Biochemist: Which surface of the target, C signal from Rhodobacterales, does this minibinder cover? Here are the sequences.

Target: MKHALIIGTSGGIGAALADHLAANHDVTRLSRSETGLDVTDEASVQAALADIAPVDIAFVATGILMPDGERPEKSLDAVTAANMARTFAVNAIGPALALKHLSPNLTDTGRVGVLTARVGSIGDNRMGGWYSYRAAKAAANQITHGAAIEIGRRRKQTVVVALHPGTVETAFTEGYTAPKVDAATSAANLIDVLTTLTPEDTGGFFDYAGKRIEW

Starting binder: MSIEEKAREIIRSFKNFQDLQQFMEDLFEAAYMDEDEEESEEMDELLDAMFDLVMSDDFKDLFR

The predicted pose of the binder on its target:
Amino acid sequence: MKHALIIGTSGGIGAALADHLAANHDVTRLSRSETGLDVTDEASVQAALADIAPVDIAFVATGILMPDGERPEKSLDAVTAANMARTFAVNAIGPALALKHLSPNLTDTGRVGVLTARVGSIGDNRMGGWYSYRAAKAAANQITHGAAIEIGRRRKQTVVVALHPGTVETAFTEGYTAPKVDAATSAANLIDVLTTLTPEDTGGFFDYAGKRIEW
Amino acid sequence: MSIEEKAREIIRSFKNFQDLQQFMEDLFEAAYMDEDEEESEEMDELLDAMFDLVMSDDFKDLFR
């Protein structure tokens, strides 16, 4: 049976990804709450991944929006070094350490989706703000892209991509509430995208519908 | 329904905080992509209300 690795299964989309893949994969679930994984601590990441079976599909679904309970910055005046450092530790360094330690066990046709965010796109950024979150997600995009290049040199049939999850459908037609997409639907969309991509797509950035996002 | 009442209703519809945070990120993106200024302002006001509630004593234990 194929092996799926989900890093970040405490709840939400990570848990839904693991649940969906369990239908036809052996699933390894890693998170702080379930297994004590701290993605900001390399010894923790190394220990969690040291003896895993070969990985056919993986998702890195870690991240925080509100470090220490603080909202994303609306202006430069709200930026603090401490908040930015905490955001980078989880949202950029965490994925880097996850990719570093999972990659030796990735199969020759293995696939990895790193959940980043459209707001991390520099090319699509018209509005500014959210300085720490946007910057850390842009760093995660760069890290994912670089990892795809390195892994692809030796394993030419692998796919390593950044993915934007989406949980909001568009309907603001009544002007007050957006319907939400449940986590199971979002997970199914992300899995379909990752499994449909080809090795020629490695190192790219895609949304939940399989459309390419500007860096 | 007031913006605050809508925010409370939306927050209560989530089973966990991570899903709520993902929704708030997506709402931010939707508000800034919407070309209708009234809709964009309403979404921004909704998002601000949601952050205020999530940070408040009333809601900080909701998912805990």
């Amino acid at each position: 049976m194929k092996h799926a690795l989900i890093i970040g299964t405490s709840g939400g989309i990570g848990a839904a990804l693991a649940d969906h893949l369990a239908a036809n994969h052996d699933v390894t679930r890693l998170s702080r709450s379930e297994t004590g994984l701290d993605v900001t601590d390399e010894a923790s990441v190394q220990a969690a991944l040291a003896d895993i079976a070969p990985v056919d599909i993986a998702f890195v679904a870690t991240g925080i929006l509100m470090p220490d309970g603080e909202r994303p910055e609306k202006s430069l005046d709200a930026v603090t070094a401490a908040n930015m450092a905490r955001t980078f530790a989880v949202n950029a360094i965490g994925p880097a350490l996850a990719l570093k330690h999972l990659s030796p066990n990735l199969t020759d046709t293995g696939r990895v989706g790193v959940l980043t965010a459209r707001v991390g796109s520099i090319g699509d950024n018209r509005m500014g703000g959210w300085y720490s979150y946007r910057a850390a997600k842009a760093a995660a995009n760069q890290i994912t892209h670089g990892a795809a290049i390195e892994i692809g040199r030796r394993r030419k049939q692998t796919v390593v991509v950044a993915l934007h999850p989406g949980t909001v459908e568009t309907a603001f037609t009544e002007g007050y509430t957006a319907p939400k997409v449940d986590a199971a639907t979002s997970a199914a969309n992300l899995i379909d995208v990752l499994t449909t991509l080809t090795p020629e797509d490695t190192g790219g950035f895609f949304d939940y519908a399989g459309k390419r996002i500007e860096w | 329904m007031s913006i605050e009442e809508k925010a409370r209703e939306i927050i209560r519809s989530f089973k966990n905080f991570q899903d709520l945070q993902q929704f708030m990120e997506d709402l931010f993106e939707a508000a800034y992509m919407d070309e209708d200024e009234e809709e964009s302002e309403e979404m921004d006001e909704l998002l601000d209300a949601m952050f205020d509630l999530v940070m408040s004593d009333d809601f900080k234990d909701l998912f805990r």

Structural biologist: Mostly loops, with some helical residues, mixing hydrophobic and charged side chains. The binder meets them chiefly with its second and third helices. All structures and effects on binding here are computed, not measured. Each variant is compared with the parent, the best design so far.

Biochemist: What happens with p.Glu25Ala and p.Leu47Phe together?

Structural biologist: Predicted affinity decreases. In the parent, Glu25 in helix 2 lies against the target's Trp130 and Tyr133 and hydrogen-bonds to the tyrosine, while Leu47 in helix 3 only grazes Trp130. Alanine cannot make that bond, but the variant has no reliable pose, and either substitution could be responsible.

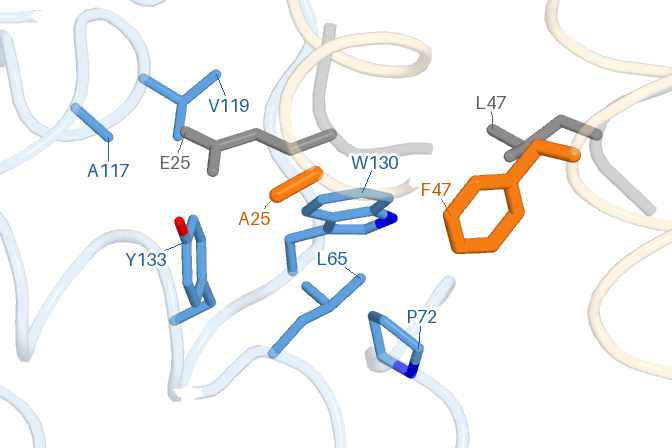
The p.Glu25Ala and p.Leu47Phe sites near target Trp130 and Tyr133, with old side chains gray, new ones orange and target residues blue. These views use one predicted model apiece and draw its polar contacts as dashes; only those that persist from model to model count as bonds in the text.

Biochemist: And p.Glu25Asp alone?

Structural biologist: Computed binding goes down sharply, and no dependable pose emerges. Aspartate keeps the charge but is one methylene shorter, so reaching the target's Tyr133 probably matters more than simply being acidic.

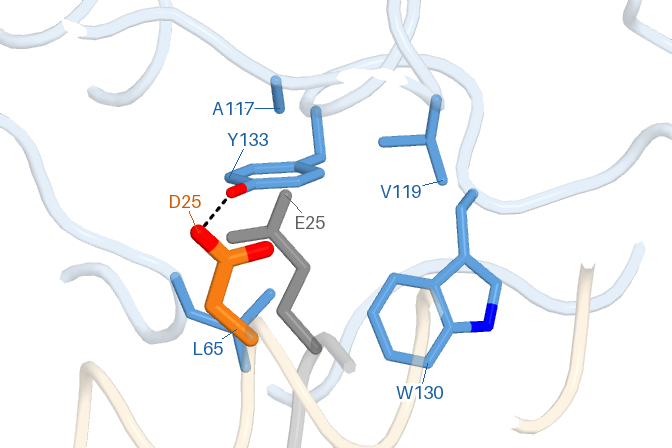
The p.Glu25Asp site with target Trp130 and Tyr133.

Biochemist: What about p.Glu29Met with p.Leu47His?

Structural biologist: That variant is predicted to bind far more weakly. Glu29 in helix 2 forms a salt bridge with the target's Arg118, which methionine cannot do, and histidine puts a polar ring near target Trp130. Without a trustworthy pose, I can't separate their effects.

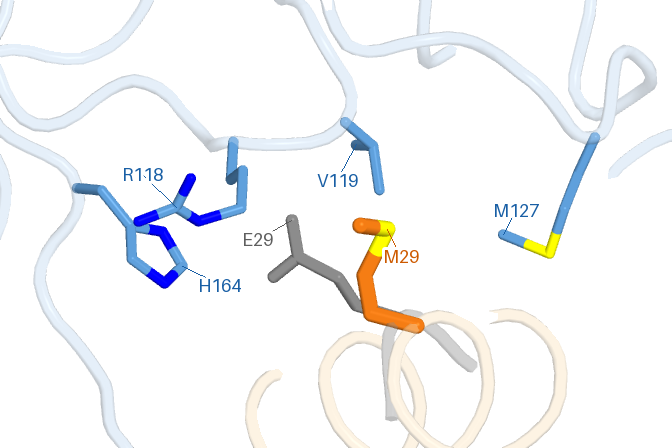
The p.Glu29Met site with target Arg118, Val119 and His164.

Biochemist: How does p.Tyr32Glu fare?

Structural biologist: Predicted affinity increases. Tyr32 in helix 2 merely rested on the target's Met127. Glutamate lies along the target loop from Asn125 to Met127, hydrogen-bonds to the backbone of Arg126 and Met127, and forms a salt bridge with Arg134. Those polar contacts seem to outweigh losses elsewhere, including binder Asp26's bond to the target's Val168 backbone. This becomes the parent.

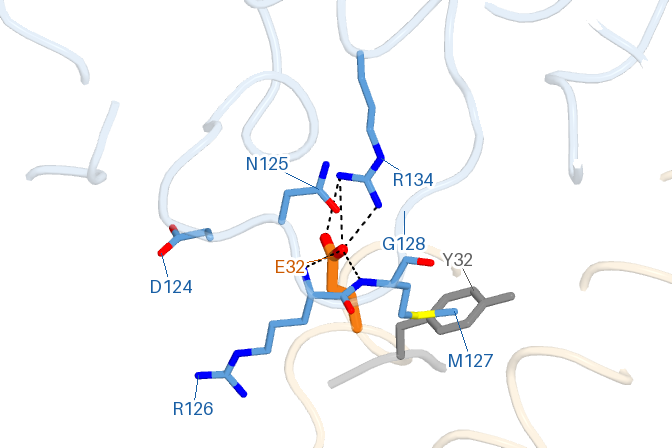
The p.Tyr32Glu site with target Asn125, Arg126, Met127 and Arg134.

Biochemist: What does p.Gln22Trp do to that parent?

Structural biologist: The predicted effect is strongly negative. Gln22 in helix 2 sits against the target's Ile13. A bulky indole may not fit there, though the variant cannot be placed with enough confidence to show a clash.

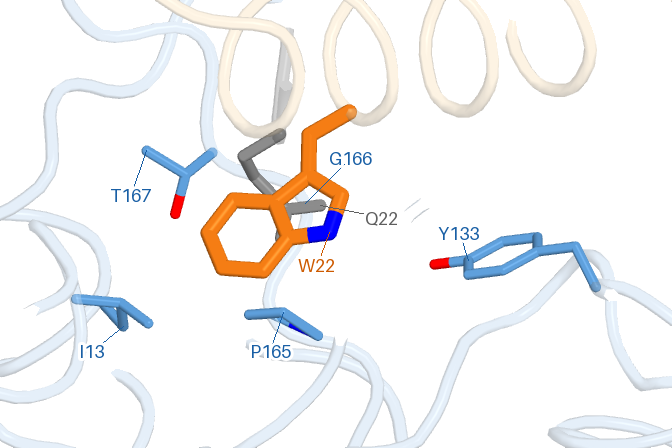
The p.Gln22Trp site with target Ile13, Pro165 and Thr167.

Biochemist: Suppose we combine p.Glu29Lys and p.Phe51Trp?

Structural biologist: Computed binding drops steeply. Lys29 gives up glutamate's salt bridge to target Arg118 and hydrogen bond to His164, bonding instead to the Asp124 backbone. In helix 3, Phe51 nestled among the target's Leu65, Met66, Arg71, Pro72 and Trp130; tryptophan loses Met66 and Trp130. The binder also shifts, and its Gln21 loses hydrogen bonds to the target backbone. Charge reversal, extra bulk or both could be the cause.

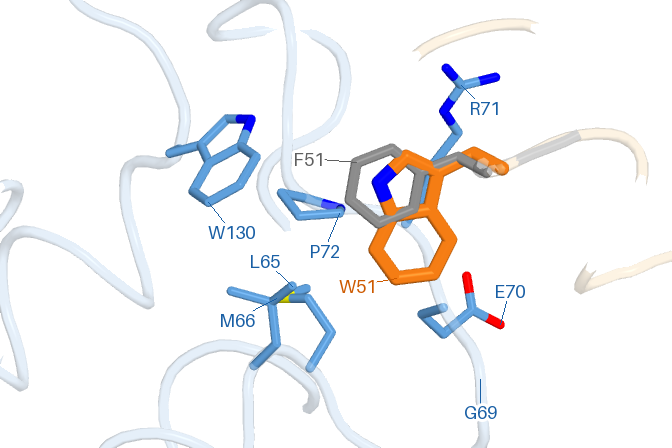
The p.Phe51Trp site with target Leu65, Met66, Arg71, Pro72 and Trp130.

Biochemist: What comes of p.Glu32Asp?

Structural biologist: It is predicted to bind more weakly. Aspartate keeps the backbone hydrogen bonds and the salt bridge to target Arg134, but no longer touches Asn125, and binder Asp26 leaves target Gly166. Perhaps the shorter side chain holds the same polar partners with poorer geometry.

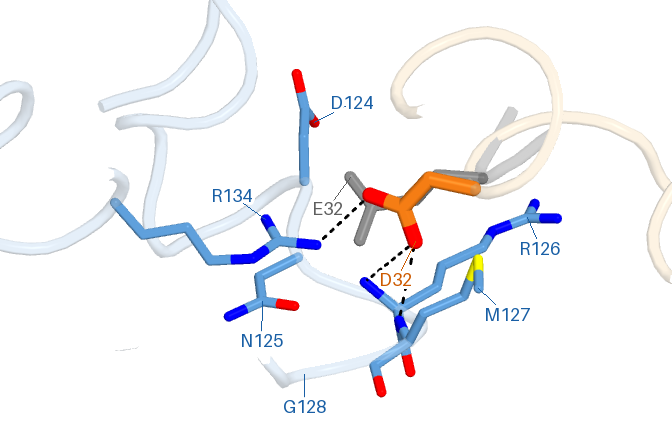
The p.Glu32Asp site with target Asn125, Arg126, Met127 and Arg134.

Biochemist: And p.Met43Glu?

Structural biologist: Predicted affinity decreases greatly. Met43 in helix 3 leans on the target's Phe172, and the variant finds no convincing pose. I infer that a carboxylate is a poor replacement for a flexible, greasy chain against that ring.

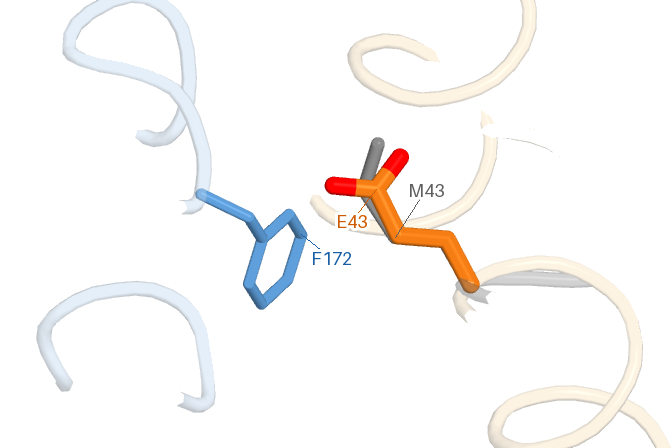
The p.Met43Glu site with target Phe172, the variant laid onto the parent's pose.

Biochemist: How about p.Met55Arg?

Structural biologist: Computed binding is essentially unchanged. Met55 in helix 3 contacts the target's Met66 and Arg71. Arginine keeps Met66 and trades Arg71 for a hydrogen bond to the Gly69 backbone and a salt bridge with Glu70. The exchange apparently evens out, and the parent keeps methionine.

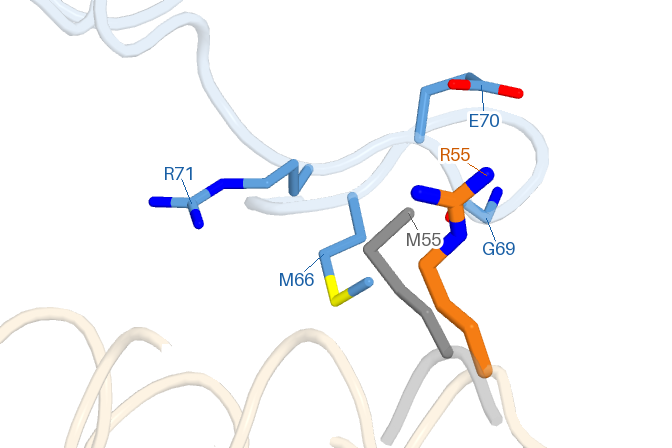
The p.Met55Arg site with target Met66, Gly69, Glu70 and Arg71.

Biochemist: What is the effect of p.Phe28Ala?

Structural biologist: The variant is predicted to bind much more weakly. Phe28 in helix 2 fits against the target's Val119, Trp130 and Arg134. A methyl group cannot fill that space, which probably explains why no credible pose remains.

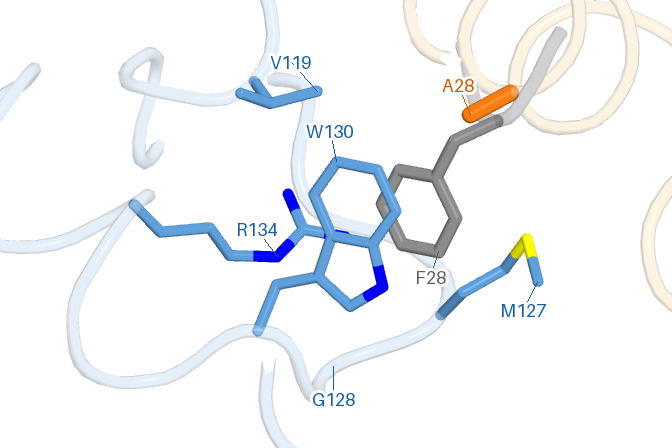
The p.Phe28Ala site with target Val119, Trp130 and Arg134, the variant laid onto the parent's pose.

Biochemist: And p.Glu32Ser?

Structural biologist: The predicted effect is negative. Serine retains only the contact with target Met127, losing the backbone hydrogen bonds and the Arg134 salt bridge. Polarity alone seems insufficient without glutamate's length and charge.

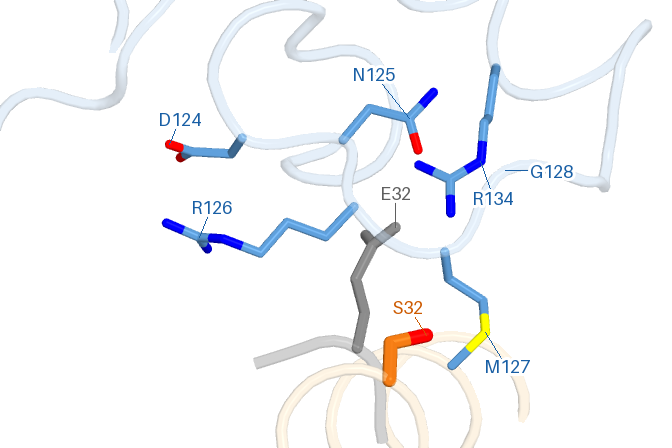
The p.Glu32Ser site with target Arg126, Met127 and Arg134.

Biochemist: What does p.Met33Glu change?

Structural biologist: Predicted affinity stays about level. Met33 in helix 2 just brushes the target's Arg118 and Arg126, whereas glutamate forms a salt bridge with Arg118. An ion pair at the rim may barely repay the cost of shedding water. The substitution is not kept.

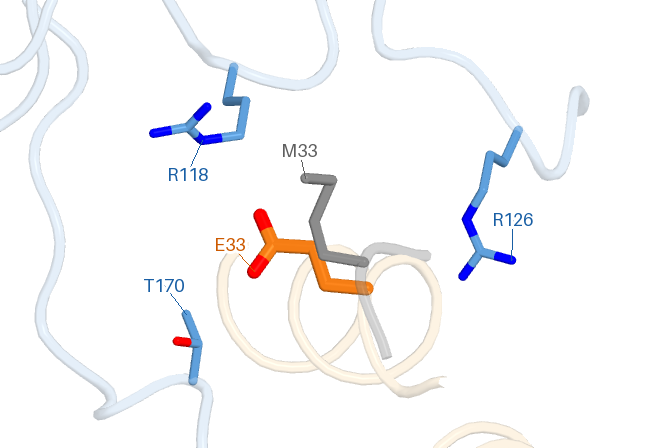
The p.Met33Glu site with target Arg118 and Arg126.

Biochemist: What about p.Phe17Ile together with p.Glu32Tyr?

Structural biologist: Computed binding goes down. Phe17 in helix 2 hardly reached the target's Met66, and isoleucine makes no lasting contact. Tyr32 again touches only target Met127, and binder Gln21 loses its bond to the Met66 backbone. The result fits the earlier preference for Glu32, although isoleucine may contribute.

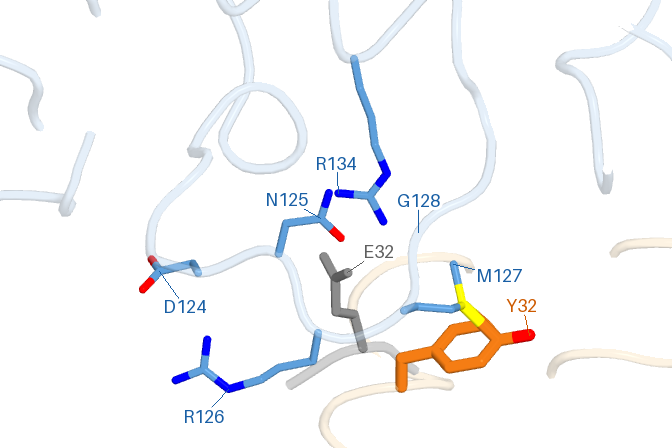
The p.Glu32Tyr site with target Arg126, Met127 and Arg134.

Biochemist: And p.Asn16His with p.Asp44Leu?

Structural biologist: This variant is predicted to bind more tightly. Position 16, in a binder loop, only skims the target's Gly12 with either side chain. In helix 3, Asp44's salt bridge to target Lys74 gives way to leucine packing against Met127. Binder Ile3 also gains contact with target Tyr176, while Asp26 leaves Gly166. The added hydrophobic contact is a plausible explanation, but neither substitution is isolated. Both pass into the new parent.

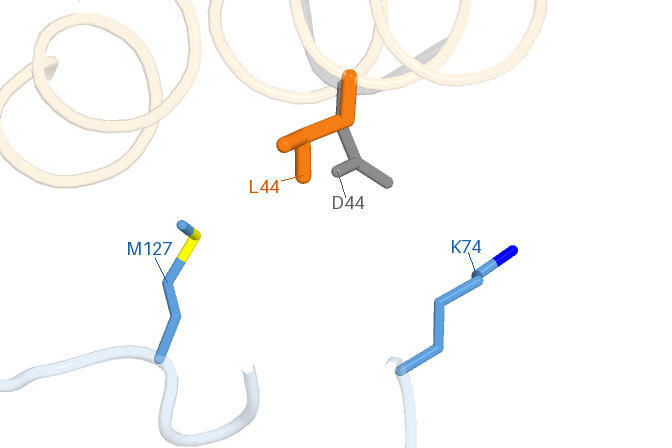
The p.Asp44Leu site with target Lys74 and Met127.

Biochemist: What happens with p.Glu25Tyr and p.Leu44Asp?

Structural biologist: Predicted affinity falls a long way. Tyr25 spreads across the target's Ala117, Val119, Tyr133 and His164 and hydrogen-bonds to the backbone of Arg118 and Val119, but glutamate's bond to Tyr133 is gone. Asp44 gives up target Met127 and scarcely reaches Lys74. Either loss could matter, and the new contacts evidently do not compensate.

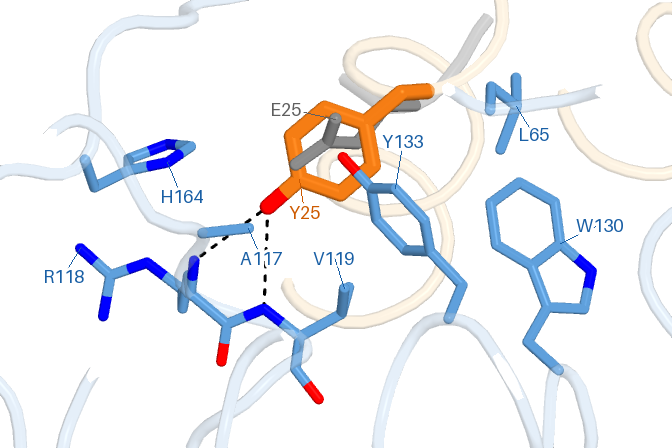
The p.Glu25Tyr site with target Ala117, Arg118, Val119, Tyr133 and His164.

Biochemist: And p.Met33Gln?

Structural biologist: The predicted effect is neutral. Glutamine stays at the fringe, near the target's Asp124 and Arg126, much as methionine did near Arg118 and Arg126. Binder Ile3 and Lys6 lose contact with target Tyr176 at no apparent net cost. The parent stands.

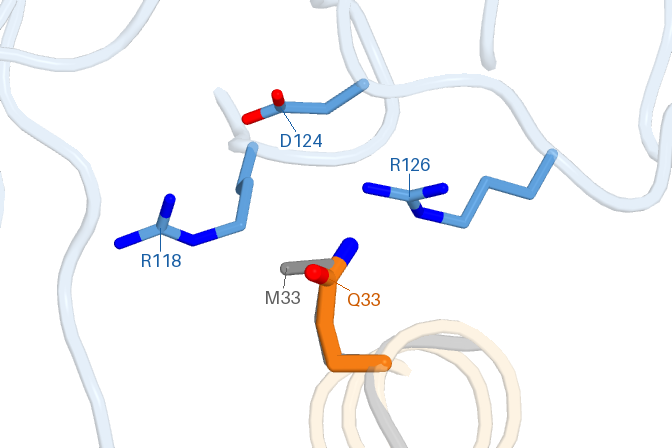
The p.Met33Gln site with target Arg118, Asp124 and Arg126.

Biochemist: Which design comes out best overall?

Structural biologist: The one carrying p.Asn16His, p.Tyr32Glu and p.Asp44Leu. It has a confidently modelled interface and is predicted to bind far more tightly than the starting design.

Final binder: MSIEEKAREIIRSFKHFQDLQQFMEDLFEAAEMDEDEEESEEMLELLDAMFDLVMSDDFKDLFR

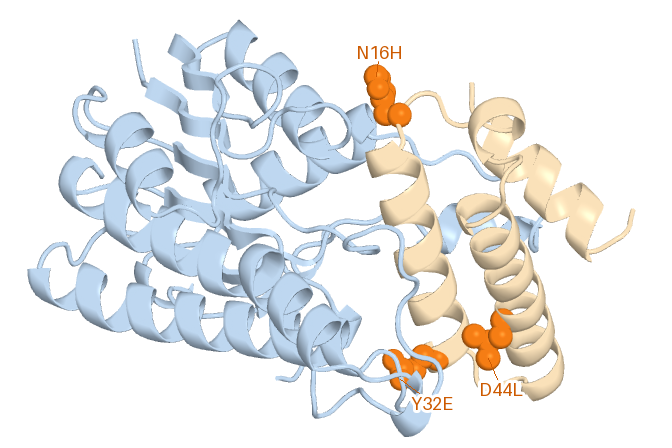
The whole final complex, with the target pale blue, the binder pale orange and side chains that differ from the start as orange spheres.

Biochemist: So what does this target want from a binder?

Structural biologist: On helix 2, the predictions favor an aromatic Phe28 against the target's Val119, Met127, Trp130 and Arg134, flanked by glutamates. Glu25 reaches target Tyr133, and Glu32 engages Arg134 and the backbone of Arg126 and Met127. Aspartate is a poorer choice at both positions. Glu29, beside target Arg118 and His164, also looks worth keeping, though it is only ever replaced alongside another substitution.

On helix 3, they favor hydrophobic side chains, with Met43 on the target's Phe172. With the same caveat about paired substitutions, they favor Leu44 on Met127 and Phe51 in the patch around Leu65, Met66 and Trp130. Binder positions 33 and 55 tolerate the polar replacements tried, but extra salt bridges there bring no predicted gain. The models argue against tryptophan at binder position 22, shrinking Phe28, putting an acid at 43, or shortening the glutamates at 25 and 32.